# Minibinder design against a LytTr DNA-binding domain

The target was a LytTr DNA-binding domain-containing protein from Geosporobacter subterraneus, or possibly one domain of it. The site lay mainly on strands and loops, and mixed charged side chains with aromatic and aliphatic ones.

Target sequence: MKPFSEERLDITIQRLRKGCTHKLASYDYNQEKMLDCFVNLKLMDKIAVWDQEKIKIIDFQEILYVTVEGRQSVIITEFGRFFVHLNLKELEVKLPKEKFFRTHRAFIINLENIDEISLWFNNTFVVRMKNCRDEIPVSRTFVKEFRNAIGL

Starting minibinder, 69 residues: MREFEIDGAKVELYYDDDDDPFFQATIRFEDGRRYRAFIPVPAEALKNADKLSEEEARKAIREAVRRYQ

A model of the two together, with the target as the first chain:
């Protein structure tokens, strides 16, 4: 007889997390199933943000870049702009380092959504994201690390 | 931060010592379109209120606005 193991519990939790969707589970009276639907959003490559009176769930893949406007961080996607109550340093921690890179004290980009990188004065770069006409700086402070991140 | 209104667009300029030969800008149109761009204007031209340099800055901003219209 095989005892229940932590490994088998982990596999079961991951299967439930994979089955969890963005749809409401309000009619599900199974408490274990409801708790699994509120699993850590970072593990599902998502971040929750306030959009006026709603909480919107954004896939990391949808994010083009993050910047600062006034005193708030704003997440830029192809479909809209969403303010976040975290500063860029805190967002760097919550966003996966393999996919997001800080290019400037006021910008974080999604490396998977880069469309074009142009040379700029003083050995710096300008980045443009897919389906986006915005010009995003890579400042001197970040240039060396940026070159390493993209294989230049 | 400095603001301009040129050709029906509101332009917000940001500058940083790392970007001395250029400003970063937010260009906002009345229809809600919004862009981040570089404007090739030395920050010193806008800080020193040099009339000739200010005219060059406004020209560069207008050209940037035209790129997005």
């Amino acid at each position: 007889m095989k005892p229940f193991s932590e490994e088998r519990l982990d596999i079961t939790i991951q299967r439930l997390r994979k089955g969890c969707t963005h749809k409401l589970a309000s009619y599900d009276y199974n408490q274990e199933k409801m708790l699994d639907c509120f699993v850590n959003l970072k593990l599902m490559d998502k971040i929750a943000v306030w959009d006026q009176e709603k909480i919107k769930i954004i896939d990391f893949q949808e994010i083009l870049y993050v910047t600062v406007e006034g005193r708030q961080s704003v997440i830029i996607t192809e479909f809209g702009r969403f303010f976040v109550h975290l500063n860029l340093k805190e967002l760097e921690v919550k966003l996966p380092k393999e996919k997001f890179f800080r290019t400037h004290r006021a910008f974080i980009i999604n490396l998977e959504n880069i469309d074009e990188i142009s040379l700029w004065f003083n050995n710096t770069f300008v980045v443009r994201m897919k389906n986006c006409r915005d010009e995003i700086p890579v400042s001197r402070t970040f240039v060396k690390e940026f070159r390493n991140a993209i294989g230049l | 931060m400095r603001e301009f209104e040129i050709d029906g667009a509101k332009v917000e300029l940001y500058y940083d010592d790392d970007d001395d030969p250029f400003f970063q800008a937010t260009i906002r149109f009345e229809d809600g379109r919004r862009y981040r761009a570089f404007i090739p204007v030395p920050a010193e031209a806008l800080k020193n209120a040099d009339k000739l340099s200010e005219e060059e800055a406004r020209k560069a901003i207008r050209e940037a606005v035209r790129r997005y219209q």

All structures and outcomes here were computed rather than measured, so experiments might show different effects. Each step was made on the best design so far, called the baseline, and compared with it.

## The strand pairing and its neighbouring loop

In the starting model, the binder's fourth strand paired with the target backbone at Glu135.

The Y35D substitution was predicted to reduce affinity sharply. Binder Tyr35 had rested against target Arg133, whereas the variant could not be placed reliably. Aspartate probably gave up that packing while bringing a negative charge near target Asp134.

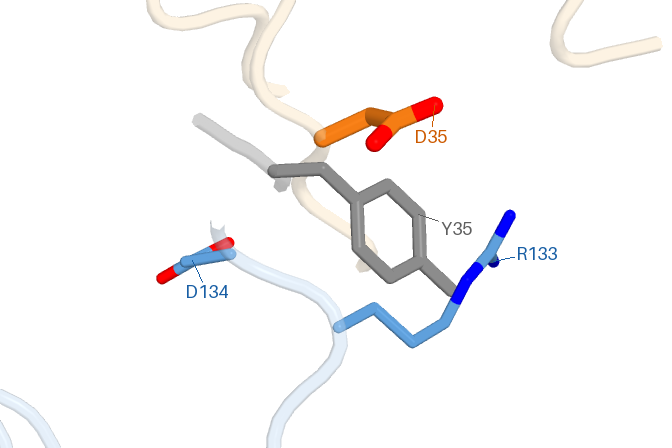
Binder substitution Y35D, with the old side chain in gray, the new one in orange, and target Arg133 and Asp134 in blue. Here and below, any dashes link polar atoms that lie close in one sampled model; the text counts only contacts that most of the models share.

In the Y35V variant, the predicted interaction was weakened. Again no dependable pose emerged. Valine carries no charge, but its short, branched side chain may not have reached target Arg133 as tyrosine had.

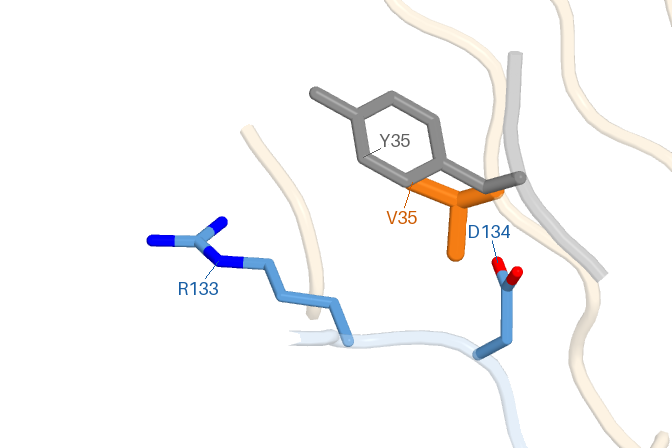
Y35V beside target Arg133 and Asp134.

In the D18E/R36M variant, modelled recognition was poorer than in the baseline. Binder Asp18 had only grazed the target, while binder Arg36 had hydrogen-bonded to target Thr67 and lain against target Phe107 and Asp134. Losing arginine's polar tip was a plausible cause, but the pose was uncertain and the substitutions were not separated.

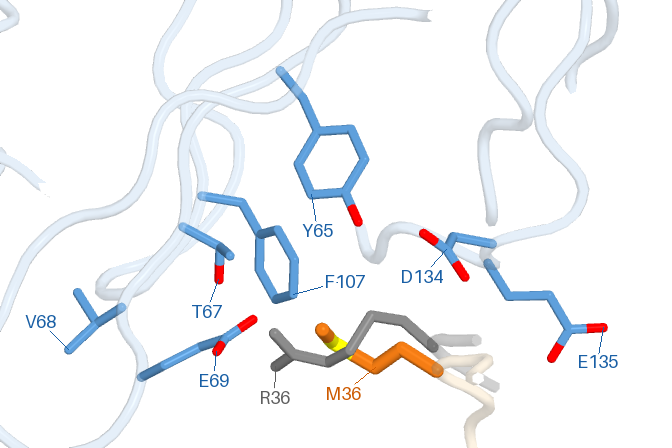
R36M with target Thr67, Glu69, Phe107 and Asp134.

According to the model, R34F/R36P/R67Q greatly decreased binding. No convincing complex formed. The substitutions removed the charges that had linked binder Arg34 to target Glu69 and binder Arg67 to target Glu135. Proline also lacks the backbone NH used in strand pairing, so any of the changes could have contributed.

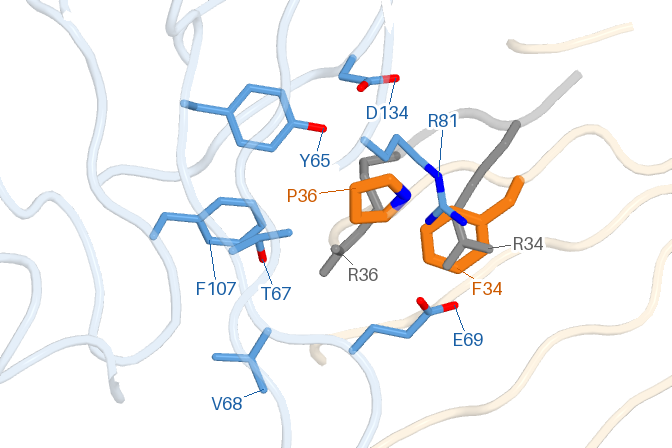
R36P and R34F near target Glu69, Arg81 and Phe107.

For P40N, the predicted outcome was a large gain of affinity, and it replaced the starting design as the baseline. Neither residue at this loop position touched the target steadily, so the effect was presumably indirect, perhaps through a freer backbone. Elsewhere, binder Asp18 gained packing against target Arg105, and binder Asp19 and Asp20 formed hydrogen bonds to the target's Thr141 backbone and Asn122, respectively. Binder Pro21 left target Phe121, and binder Gln24 lost its bond to target His104.

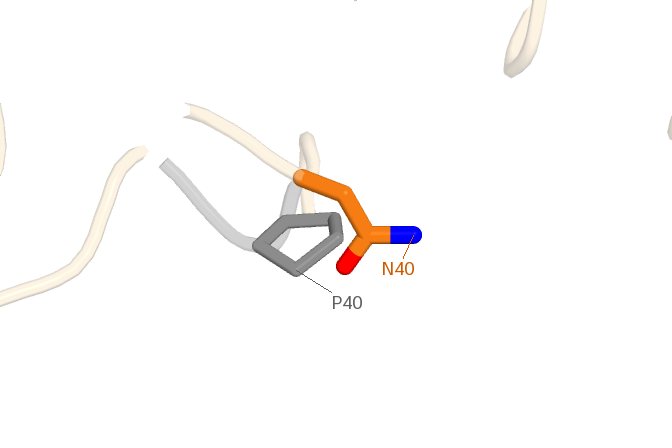
P40N in the binder, with no target residue close enough to draw.

## The acidic loop and the aromatic patch

Variant D18Y/D19I behaved in the model as a severely compromised binder. Binder Tyr18 lay against target His104 and Arg105. Binder Ile19 still touched target Arg140, but lacked the aspartate's hydrogen bonds to target Ser139 and the backbone of Arg140 and Thr141. Bulk seemed a poor replacement for carboxylates on this basic, polar surface.

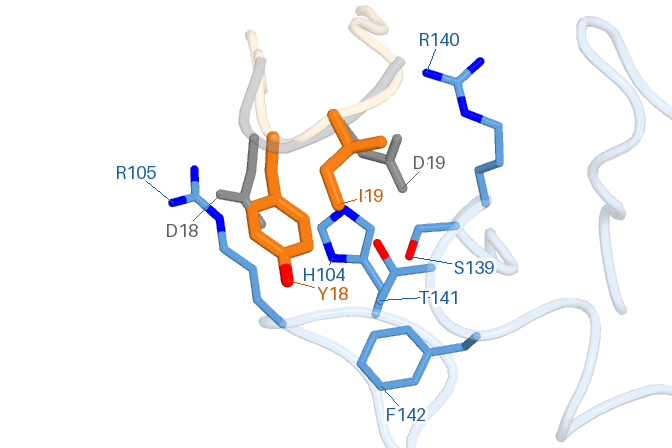
D18Y/D19I with target His104, Arg105, Ser139 and Arg140.

The D20P/A37S/F38L substitutions were predicted to enhance affinity and were carried forward together. Proline at binder position 20 traded a hydrogen bond to target Asn122 for packing against target Phe121 and Thr124. The hydroxyl of binder Ser37 bonded to target Glu135, which alanine had hardly reached. Binder Leu38 kept phenylalanine's nonpolar contacts with target Trp120 and Val126, though not Pro137. No single substitution could be given the credit.

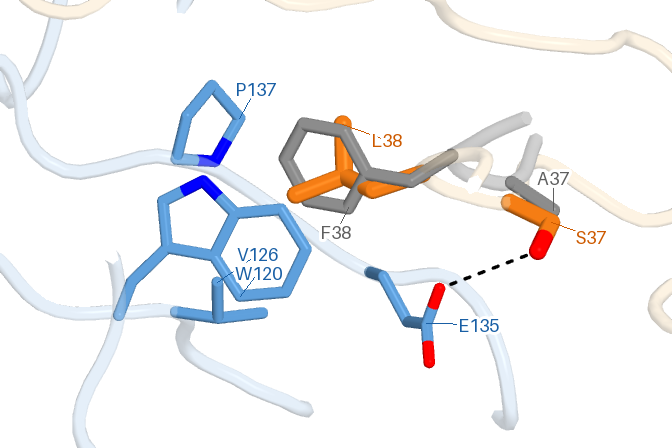
F38L and A37S with target Trp120, Val126, Glu135 and Pro137.

In the P20N/R36N variant, the computed interaction was greatly weakened. Binder Asn20 hydrogen-bonded to target Asn122 and Thr124 in place of proline's packing. Binder Asn36 preserved the strand pairing but lost arginine's salt bridge to target Glu69, hydrogen bond to target Tyr65 and contact with target Phe107. This suggested that side-chain reach and charge mattered here, although the loop change may have shared responsibility.

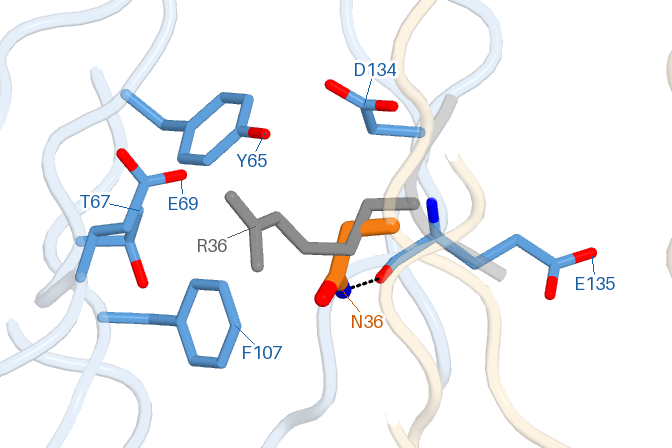
R36N with target Tyr65, Glu69, Phe107 and Glu135.

## Around target Arg133

In the M1P/L35 background that came next, produced by M1P/Y35L, predicted recognition improved, and this design became the baseline. Binder position 1 made no steady contact before or after. Binder Leu35 packed against target Arg133 as tyrosine had, so a ring appeared unnecessary. Binder Pro20 and Phe22 gained contact with target Trp120, and binder Leu38 with target Pro137. Meanwhile, binder Arg34 lost its salt bridge to target Glu69, and binder Tyr68 its bond to the target Arg133 backbone.

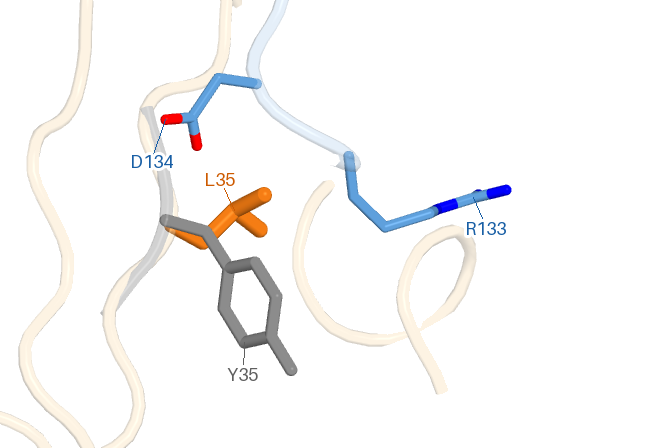
Y35L beside target Arg133 and Asp134.

According to the model, L46A/Y68Q strongly decreased binding. Binder Leu46 had touched target Phe121, which alanine no longer did. Binder Gln68 kept tyrosine's contact with target Arg133 and added hydrogen bonds there and to target Glu135, while binder Ser37 lost its own bond to that glutamate. Binder Pro20 also left target Trp120. The new polar contacts apparently did not repay these losses.

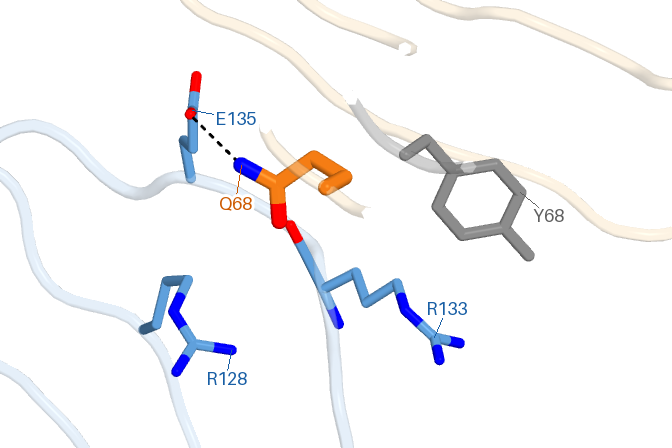
Y68Q with target Arg128, Arg133 and Glu135.

For L35E, the predicted outcome was a large loss of affinity. Leucine's packing against target Arg133 gave way to a carboxylate close to target Asp134, and contacts with target Trp120 and Pro137 were lost elsewhere. Charge repulsion would explain why both acids tried at this position fared so badly, despite the nearby arginine.

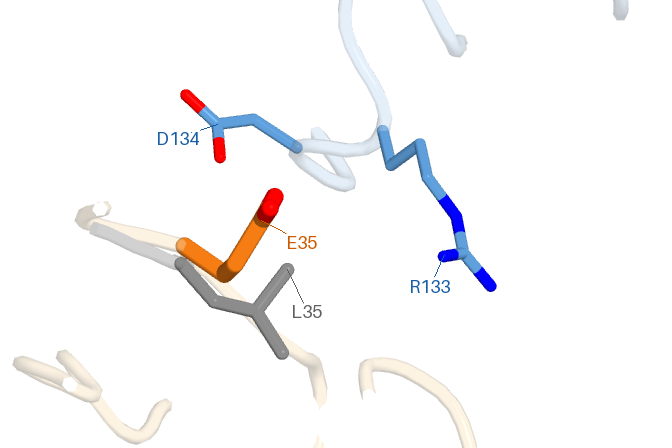
L35E beside target Arg133 and Asp134.

## Contacts with target Arg140, Arg105 and Arg81

Variant D19F/R36F/L38I behaved in the model as a much poorer binder. It had no reliable pose from which to read new contacts. Phenylalanines could not reproduce the salt bridges from binder Asp19 to target Arg140 or binder Arg36 to target Glu69. Whether isoleucine could stand in for leucine against target Trp120 and Val126 remained unresolved.

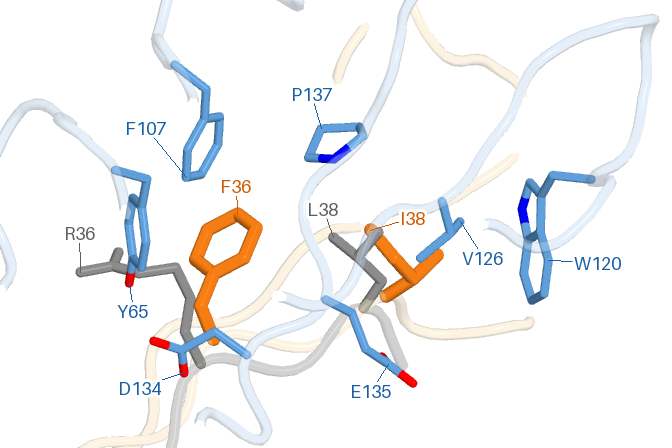
R36F and L38I with target Tyr65, Phe107, Trp120 and Val126.

The D19Q substitution was predicted to reduce affinity greatly. Binder Gln19 kept the backbone hydrogen bond with target Arg140 but lost aspartate's salt bridge and packing there. As a single substitution, it pointed to the value of the short acidic side chain itself.

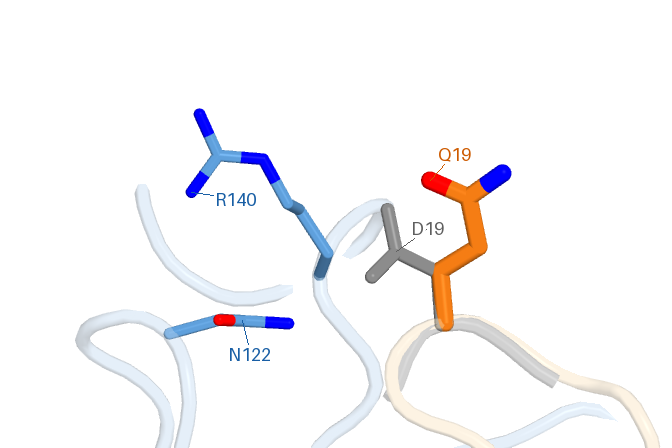
D19Q with target Asn122 and Arg140.

In the D16S/D18H/P20Y variant, the modelled interaction was much weakened. Binder Ser16 hydrogen-bonded to target His104 and binder His18 leaned on target Arg105, but the aspartates' salt bridges to that arginine were gone. Binder Tyr20 still touched target Trp120 and Phe121, while binder Asp19 lost its salt bridge and backbone bond to target Arg140. Lost charge pairing and a shifted loop were both plausible causes.

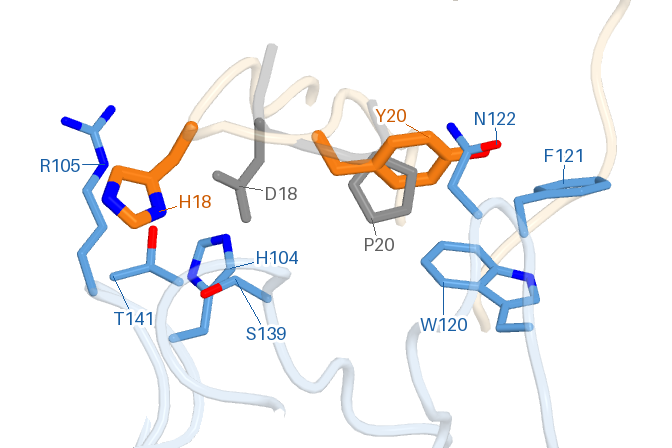
P20Y and D18H with target His104, Arg105, Trp120 and Phe121.

In the R34A variant, predicted recognition was poorer than in the baseline. Binder Arg34 had packed against target Arg81 despite their like charges, whereas alanine only brushed target Asp134. The lost packing may have outweighed any relief from repulsion.

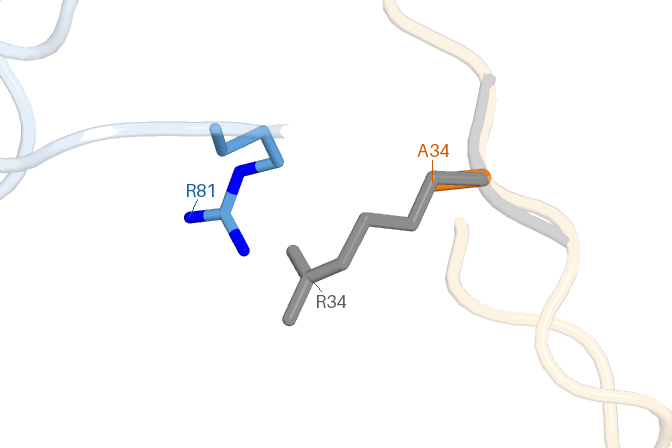
R34A beside target Arg81.

According to the model, D18P greatly decreased binding. Binder Asp18 had formed a hydrogen bond to target His104 and a salt bridge to target Arg105, while proline made no lasting contact. Binder Pro20 and Phe22 also came away from target Trp120, suggesting that proline altered the loop's shape as well as its charge.

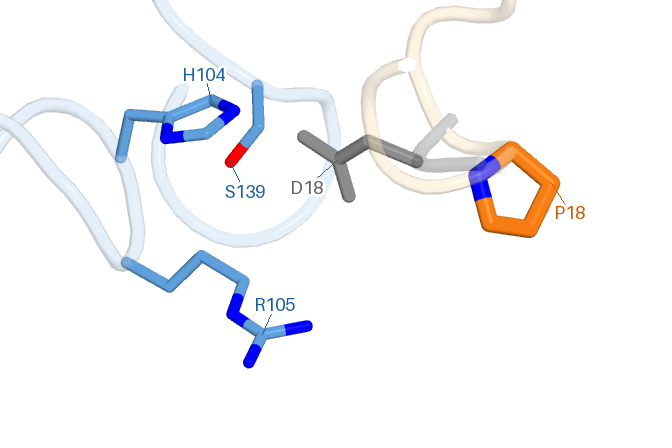
D18P with target His104, Arg105 and Ser139.

## The whole interface

The best design carried M1P/D20P/Y35L/A37S/F38L/P40N. It had a confidently modelled interface and was predicted to bind far better than the start.

Final sequence: PREFEIDGAKVELYYDDDDPPFFQATIRFEDGRRLRSLINVPAEALKNADKLSEEEARKAIREAVRRYQ

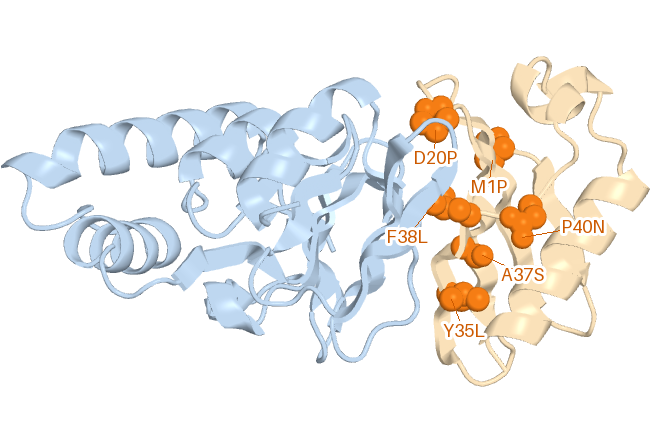
The final complex, with the target in pale blue, the binder in pale orange and side chains that differ from the start as orange spheres.

The predictions favored a binder strand paired with the target backbone at Glu135. Along it, they favored an uncharged side chain at binder position 35 long enough to reach target Arg133, and arginine at 36 to engage target Tyr65, Glu69 and Phe107. Binder Ser37 and Leu38, introduced only in combination, supplied a hydroxyl for target Glu135 and a nonpolar surface for target Trp120 and Val126.

They also favored an acidic loop, with binder Asp18 and Asp19 facing target Arg105 and Arg140, and asparagine over proline at binder position 40. Binder Pro20, Phe22 and Leu46 covered the target's Trp120 and Phe121 patch. The changes to avoid, as predicted, were an acid or valine at binder position 35, neutral replacements for Asp18 or Asp19, and trimming Arg34 to alanine. Replacing binder Arg36 was also disfavored every time, although it was only tried alongside other substitutions.